Substitutions in a minibinder against bacterial uroporphyrin-III C-methyltransferase

The target is bacterial uroporphyrin-III C-methyltransferase, possibly just one domain of it.

Target sequence: MASFVLKRVYEQPAATDGKRILVDRLWPRGISKEKAHIDLWLKEIAPSDALRKQFHGKPDDWDAFCGAYADELTSETAQVAARELAQHLREGPVTLLYAARDEERNNAVALKIWLEKQGSLR

Starting binder sequence: MTPEEEQDEEALRLFLEYFRAGRARDPEELYAVIKAEGGELALHFQDEEDYRRFVEEHREEIRRLQQ

Folding the sequences together gives this model.
């Protein structure tokens, strides 16, 4: 069963990445659309400005962030975006792109964990 | 103007307001303020690395305004 791959947007694109989907609210600094090879910017699934303000620079609050983000992911807008992600994964490889330097505690990691708990999104 | 350019100009405007208000003496001190207070300026940066990229990209503008 296929699963989402996570990759920093600053790493070199590879053909094995499949559909490359940015899940950040901000466009990555210093990357032009021509060089990014981003197939879809799915802002609707990213953490809200409220969460970004609350948790900026606070890695020790990881569990709280994941809980708050999971609550946001129950919204209709986020659910539509999650179904779009699931459809792409059924069609081929999908790589979720993110800009954060901390590869272990970032919104893409939280999103992947949440998606896996949803029973593989059918 | 592209959305990326608009975002960057807004970040720069807010950044310089902090210096003009005396909230920080240099970009490193300003980032400490951002971490402590959060606020609107925090929304413009993904993390400290992104902030440092922004500062480097605008070195000339920042230097000119500190004169």
């Amino acid at each position: 069963m296929a699963s989402f791959v996570l990759k920093r947007v600053y790493e070199q694109p590879a053909a094995t990445d499949g559909k490359r989907i940015l899940v950040d609210r901000l466009w990555p600094r210093g990357i032009s659309k021509e060089k990014a090879h981003i197939d879809l910017w799915l802002k609707e699934i990213a953490p809200s400005d409220a969460l970004r303000k609350q948790f900026h620079g606070k890695p020790d609050d990881w569990d709280a962030f994941c809980g708050a983000y999971a609550d946001e992911l129950t919204s209709e807008t986020a659910q539509v975006a999650a179904r779009e992600l699931a459809q792409h994964l059924r069609e081929g490889p999908v790589t979720l792109l993110y800009a954060a330097r901390d590869e272990e505690r970032n919104n893409a990691v939280a999103l992947k964990i949440w998606l896996e708990k949803q029973g593989s999104l059918r | 103007m592209t959305p990326e350019e608009e975002q960057d100009e807004e970040a720069l405007r807010l950044f310089l307001e902090y210096f003009r208000a005396g909230r920080a003496r240099d970009p490193e001190e300003l980032y400490a303020v951002i971490k402590a207070e959060g606020g609107e300026l925090a929304l413009h940066f993904q993390d400290e690395e992104d902030y440092r990229r922004f500062v480097e990209e605008h070195r000339e503008e920042i230097r000119r305004l500190q004169q």

All structures and binding effects here, however reasonable they look, were computed rather than measured.

1. Asp50Lys was predicted to weaken binding severely relative to the starting design. Asp50, in the binder's fourth helix, had lain against the target's Arg29 and formed a salt bridge with it. With lysine there, the model could not place the binder reliably, probably because an attraction had become a repulsion between positive charges. The starting design remained the incumbent.

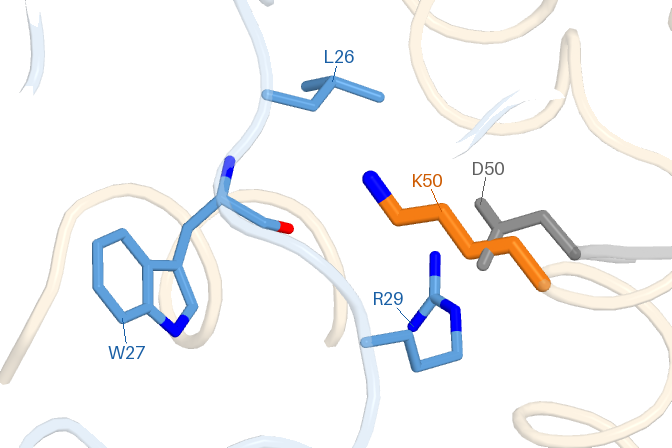
Asp50Lys laid onto the earlier pose near the target's Leu26, Trp27 and Arg29, with the old side chain in gray, the new one in orange and target residues in blue. Here and below, any dashes link polar atoms that lie close in one sampled model; the text goes by what most predictions agree on, which may be fewer bonds.

2. Ala32Glu, in the second helix, outperformed the incumbent in silico. Neither alanine nor glutamate touched the target consistently, so direct contact does not explain the gain. Elsewhere, the binder's Lys35 settled against target Gly57 and its Arg53 gained a hydrogen bond to target Tyr10, while its Glu57 lost contact with target Arg29. The effect may have been indirect. This mutant became the incumbent, and Glu32 was carried forward.

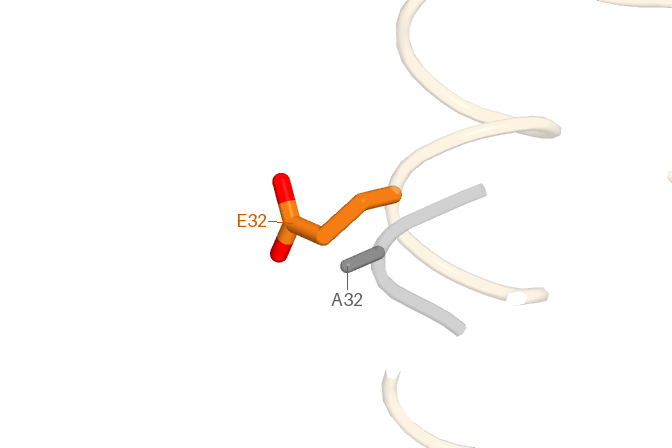
Ala32Glu in close-up, with no target residue near enough to be drawn.

3. With Leu43Tyr, predicted affinity was far lower. From the third helix, Leu43 had nestled against the target's Asp49, Arg52 and Lys53, with a backbone hydrogen bond to Arg52. The mutant had no dependable binding position. A long aromatic side chain may simply be too large for the space that leucine filled.

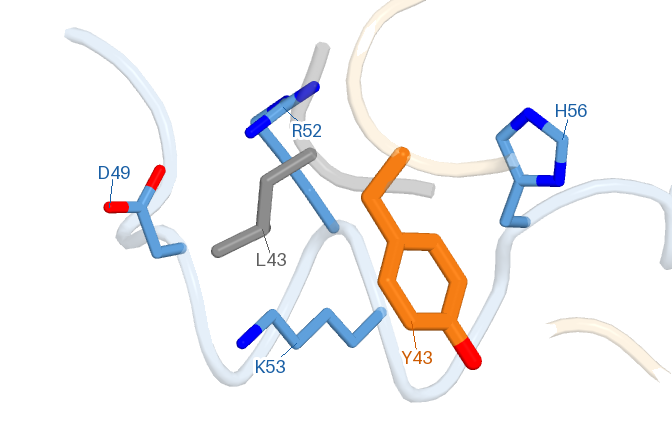
Leu43Tyr beside the target's Asp49, Arg52, Lys53 and His56.

4. Lys35Arg was computed to be unfavorable. Both side chains reached from the second helix to the target's Gly57, and the mutant even added a salt bridge between binder Glu57 and target Arg29. The contacts leave the decline unexplained, but keeping the positive charge was evidently not enough.

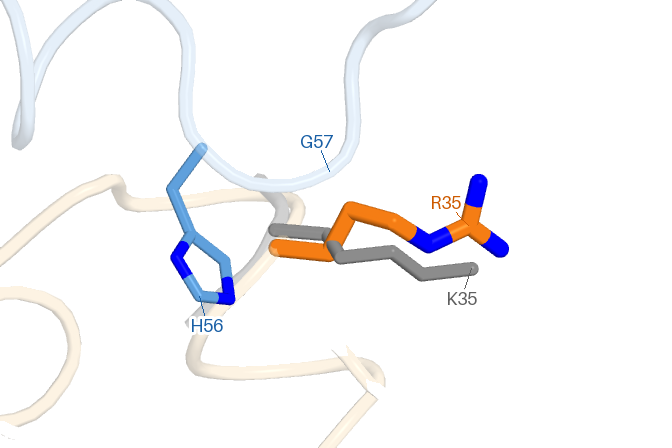
Lys35Arg next to the target's His56 and Gly57.

5. The Phe45His mutant was less likely to bind, by the model. This residue, in the loop between the third and fourth helices, kept its backbone hydrogen bond to target His56, but neighboring His44 lost its own to target Arg29. Near the binder's N-terminus, Pro3 picked up target Trp41 and Glu4 paired with Arg29. The smaller, more polar ring may have supported the loop less well.

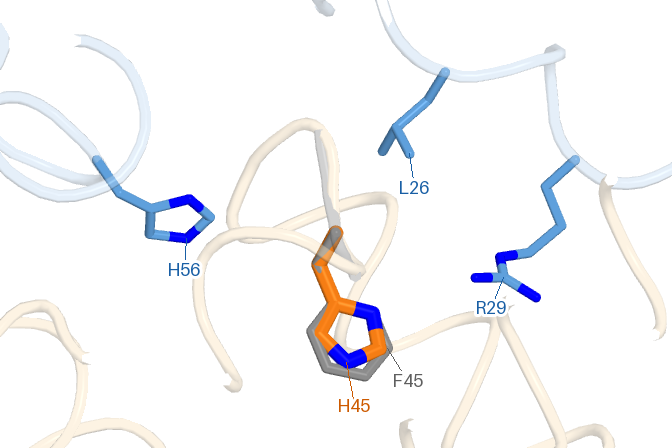
Phe45His among the target's Leu26, Arg29 and His56.

6. Tyr31Leu underperformed in silico. Tyr31, in the second helix, had both leaned on the target's His56 and hydrogen-bonded to it, whereas leucine made no lasting target contact. The binder's Lys35, Phe45 and Arg53 also lost interactions with target Gly57, His56 and Tyr10, respectively, and new contacts from binder Pro3 and Glu4 did not compensate. Tyrosine's reach and hydroxyl group probably helped secure this part of the interface.

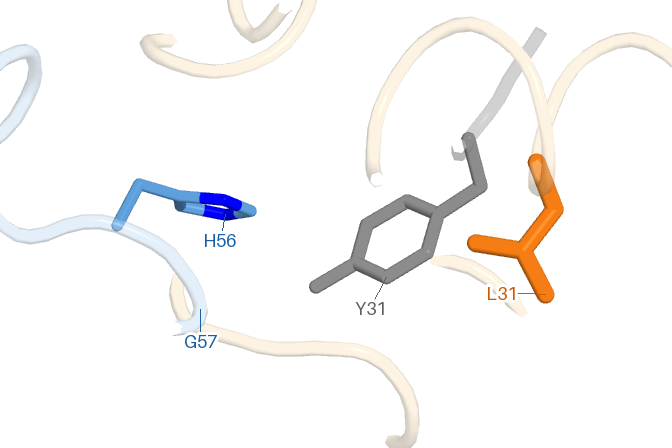
Tyr31Leu near the target's His56 and Gly57.

7. Predicted affinity was lower for Arg53Tyr. The binder's Arg53, in the fourth helix, had rested against target Tyr10 and hydrogen-bonded to it, despite sitting near the similarly charged target Arg8. Tyrosine contacted target Arg29 instead, and binder Pro3 and Glu4 again gained contacts. Relieving the apparent repulsion seems to have been worth less than what the arginine provided.

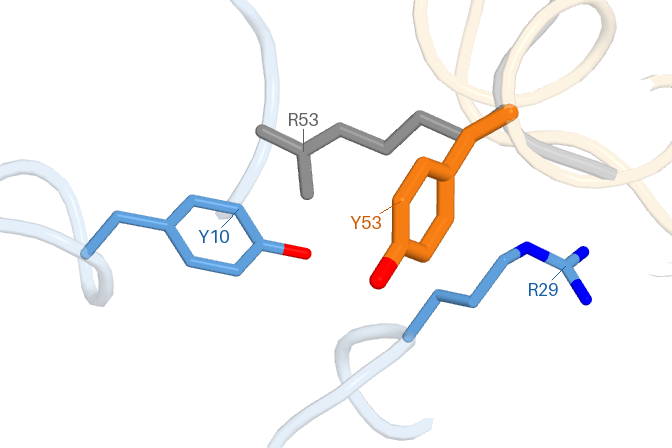
Arg53Tyr with the target's Tyr10 and Arg29.

8. Glu40Ile was computed to be highly unfavorable. Glu40, in the third helix, had formed a salt bridge with the target's Lys53. In the mutant the binder docked differently, with isoleucine against target Arg25, Leu26, Asp49 and Arg52 and a backbone hydrogen bond to Asp49. Those contacts belonged to another binding arrangement, so they were no simple addition to the old interface. The lost charge pair may have helped orient the binder.

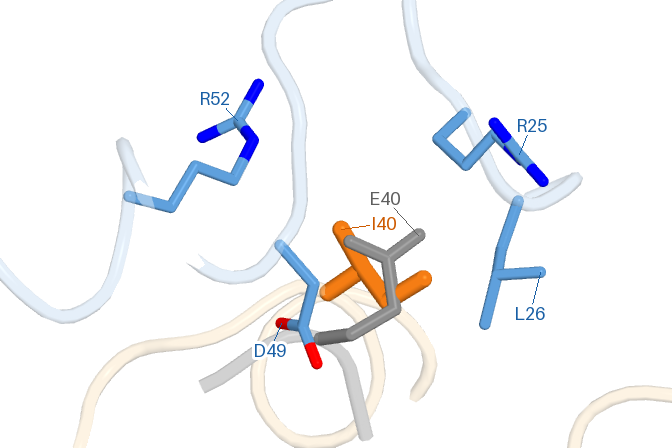
Glu40Ile with the old binder laid onto the new pose, near the target's Arg25, Leu26, Asp49 and Arg52.

9. By the model, Ala42Asp made the binder much less likely to bind. The small Ala42 of the third helix had sat against target His56. Aspartate kept that contact and added a hydrogen bond, and binder Gln46 gained a backbone hydrogen bond to the same histidine. However, binder Tyr31 lost its hold on His56, and binder Lys35 left target Gly57. The new carboxylate probably disrupted a better arrangement around the histidine.

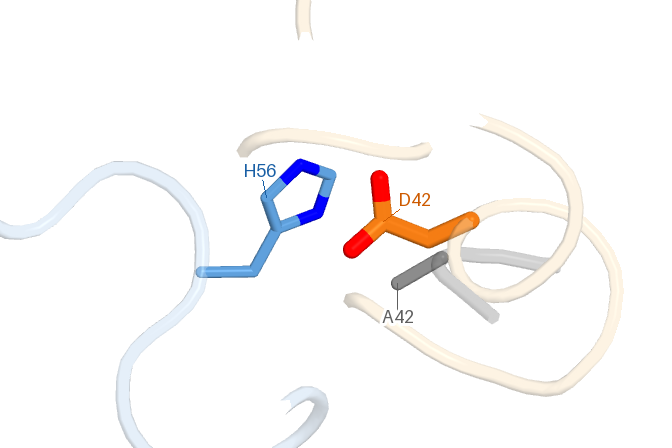
Ala42Asp beside the target's His56.

10. Gln46Phe was predicted to weaken binding. The loop glutamine had touched the target's Ala99 and Ala100. Phenylalanine kept Ala99, gave up Ala100 and spread across target Asp24, Leu26, Trp27 and Pro28. Broader contact did not help, perhaps because the ring crowded the site or covered the charged Asp24 without offering it a polar partner.

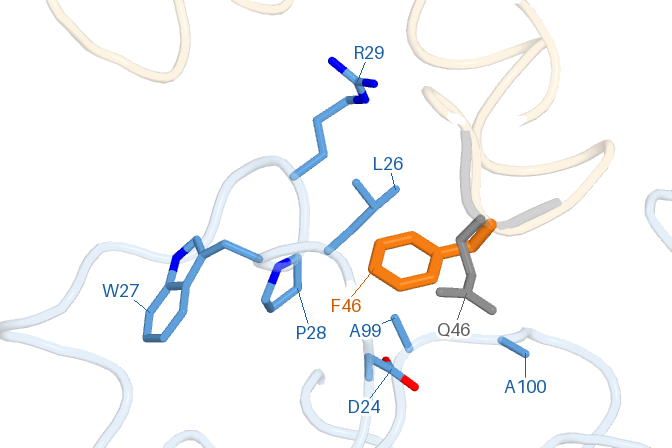
Gln46Phe amid the target's Asp24, Leu26, Trp27, Pro28, Arg29, Ala99 and Ala100.

11. The Glu40Pro mutant underperformed the incumbent in silico. The salt bridge to target Lys53 disappeared, and proline found no steady partner. Binder Arg53 also lost its hydrogen bond to target Tyr10, while binder Glu57 regained contact with target Arg29. Proline may disturb the helix, but its shared shortcoming with isoleucine was the missing negative charge, which suggests that the salt bridge mattered.

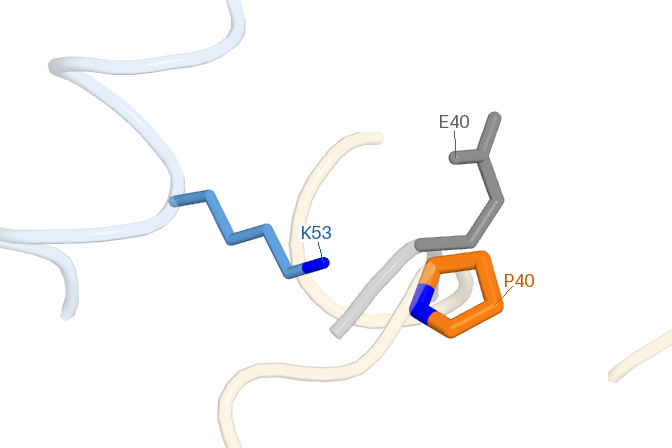
Glu40Pro near the target's Lys53.

12. Phe54Gln lowered predicted affinity sharply. In the fourth helix, glutamine still touched target Arg29 as phenylalanine had, although binder Arg53 lost its hydrogen bond to target Tyr10. An aromatic face can interact favorably with an arginine's positive charge, and an amide is a poor replacement for it. The ring may also have stabilized the binder's own fold.

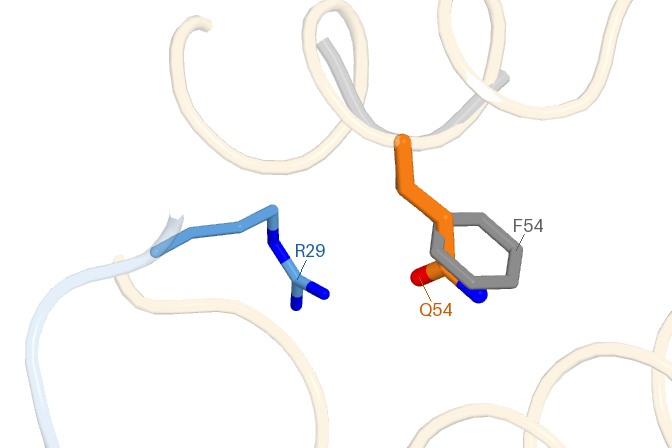
Glu-free close-up of Phe54Gln against the target's Arg29.

13. Glu49Asn left predicted binding essentially unchanged. The glutamate, in the fourth helix, had formed salt bridges with target Arg8 and Arg101, while asparagine merely rested against Arg101. Binder Arg53 also drew away from target Tyr10 and the like-charged Arg8, and binder Phe45 gained contact with target Arg29. Either these shifts offset the loss or the salt bridges contributed little. The incumbent kept Glu49.

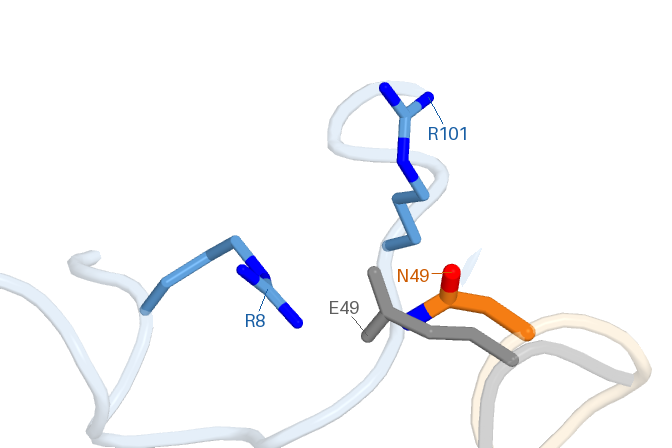
Glu49Asn with the target's Arg8 and Arg101.

14. Leu43Glu was computed to be strongly unfavorable. Leucine's contacts with target Asp49, Arg52 and Lys53 gave way to a complex the model could not settle on. Although the basic neighbors might seem to invite an acid, Asp49 was close too, and burying a charge is costly. Together with the tyrosine result, this suggests a site suited to a nonpolar side chain of moderate size.

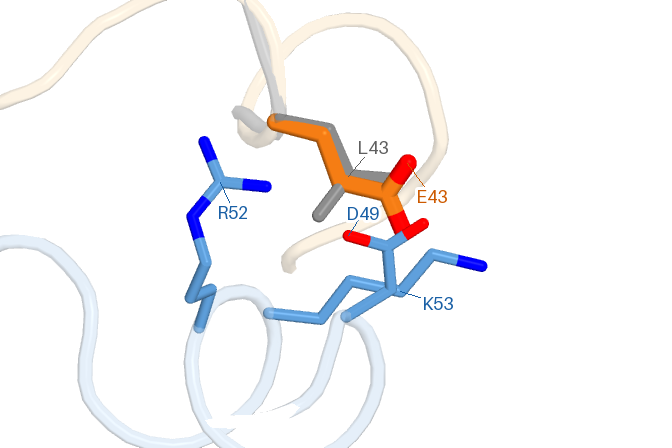
Leu43Glu laid onto the earlier pose beside the target's Asp49, Arg52 and Lys53.

15. The Asp47Ser mutant was far less likely to bind, according to the model. Asp47, in the binder's loop, had hydrogen-bonded to the backbone of target Arg101. With serine, the binder's placement became uncertain. Serine can form hydrogen bonds too, but it is shorter and uncharged, so it probably could not stand in for the carboxylate.

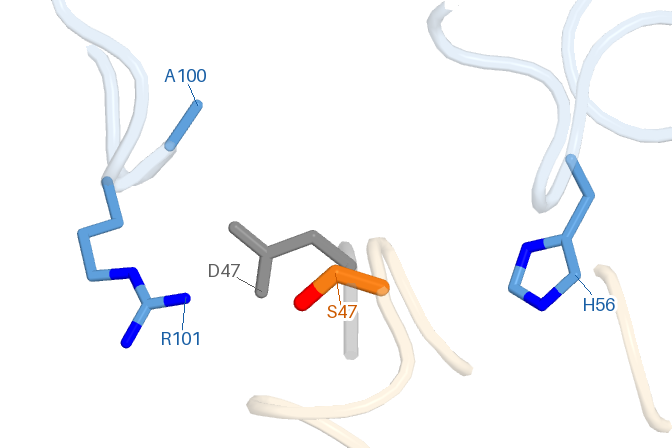
Asp47Ser near the target's His56, Ala100 and Arg101.

16. Gln7Arg was predicted to strengthen binding. Gln7, in the first helix, had only grazed target Leu26. Arginine lay along that leucine and hydrogen-bonded to the backbone of target Trp27. Binder Glu57 also gained a salt bridge to target Arg29, while binder His44 lost its backbone hydrogen bond to that residue. The longer reach apparently outweighed having a positive charge near Arg29. This mutant became the incumbent, carrying both Arg7 and Glu32.

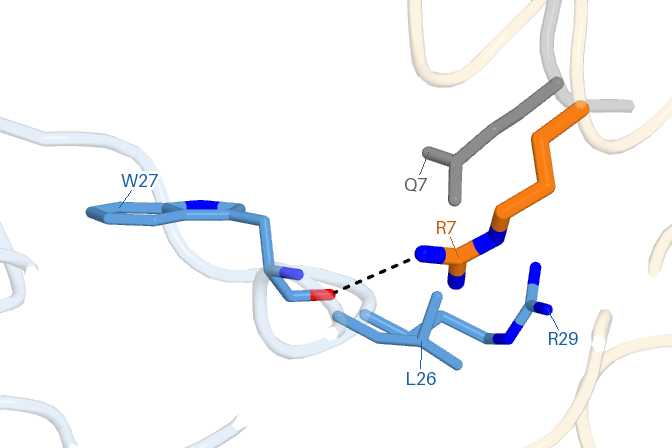
Gln7Arg alongside the target's Leu26, Trp27 and Arg29.

17. Phe45Leu underperformed the new incumbent by a wide margin in silico. The backbone hydrogen bond to target His56 survived, as it had with histidine, but binder Leu43 lost its snug contact with target Arg52. Since neither a polar ring nor an aliphatic side chain could replace it, phenylalanine's large nonpolar ring probably helped shape the loop and position its neighbors.

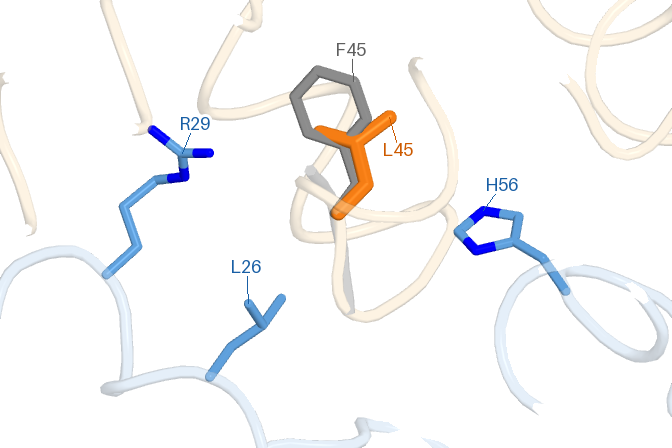
Phe45Leu with the target's Leu26, Arg29 and His56.

18. For Asp47Leu, predicted affinity fell steeply. Leucine's side chain cannot reproduce aspartate's hydrogen bond to the backbone of target Arg101, and no trustworthy bound arrangement emerged. Serine had fared similarly, which points to a need for the carboxylate itself.

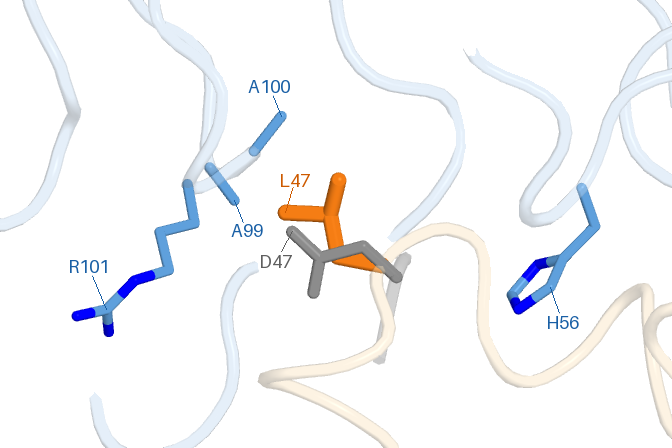
Asp47Leu laid onto the earlier pose near the target's His56, Ala99, Ala100 and Arg101.

The best design overall was mutant 16, which combined Ala32Glu with Gln7Arg. It far outperformed the starting design in silico, and its interface was modelled with confidence.

Final binder sequence: MTPEEERDEEALRLFLEYFRAGRARDPEELYEVIKAEGGELALHFQDEEDYRRFVEEHREEIRRLQQ

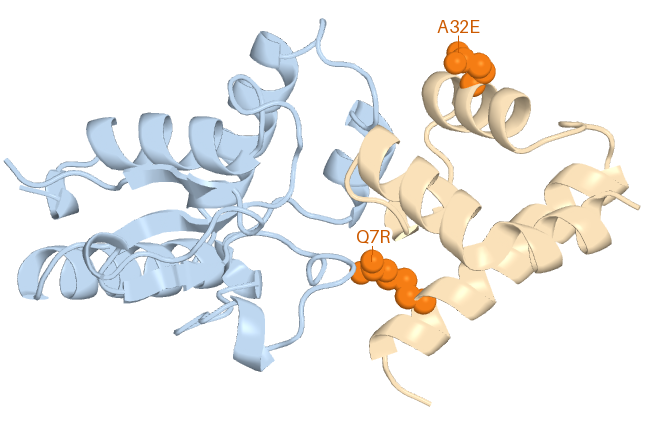
The whole final complex, with the target in pale blue, the binder in pale orange and the side chains that differ from the start as orange spheres.

For this target, the predictions favored surrounding its Arg29 with acidic and aromatic side chains, especially the binder's Asp50 and Phe54. Binder Asp8 and Glu57 also formed salt bridges there in the final model, though neither was varied. Binder Arg53 ended up against Arg29 as well, and arginine was preferred to tyrosine at that position. Nearby, the long Arg7 was favored for reaching target Leu26 and the Trp27 backbone.

Along the target's stretch from Asp49 to Gly57, the model preferred a medium-sized nonpolar residue at binder position 43, an acid at 40 facing target Lys53, and lysine at 35 against target Gly57. Target His56 was best served by a small alanine at binder position 42 and a hydrogen-bonding tyrosine at 31. In the binder's loop, the predictions favored the bulky Phe45, the polar Gln46 and, strongly, Asp47 for the backbone of target Arg101. Glu32 helped without touching the target, while position 49 tolerated losing its charge.

The changes to avoid, by these predictions, were a positive charge at binder position 50, removal of the acids at 40 or 47, added acids at 42 or 43, large rings at 43 or 46, and loss of the native rings at 31, 45 or 54. Extra contacts were no guarantee of higher predicted affinity, particularly when they displaced existing ones.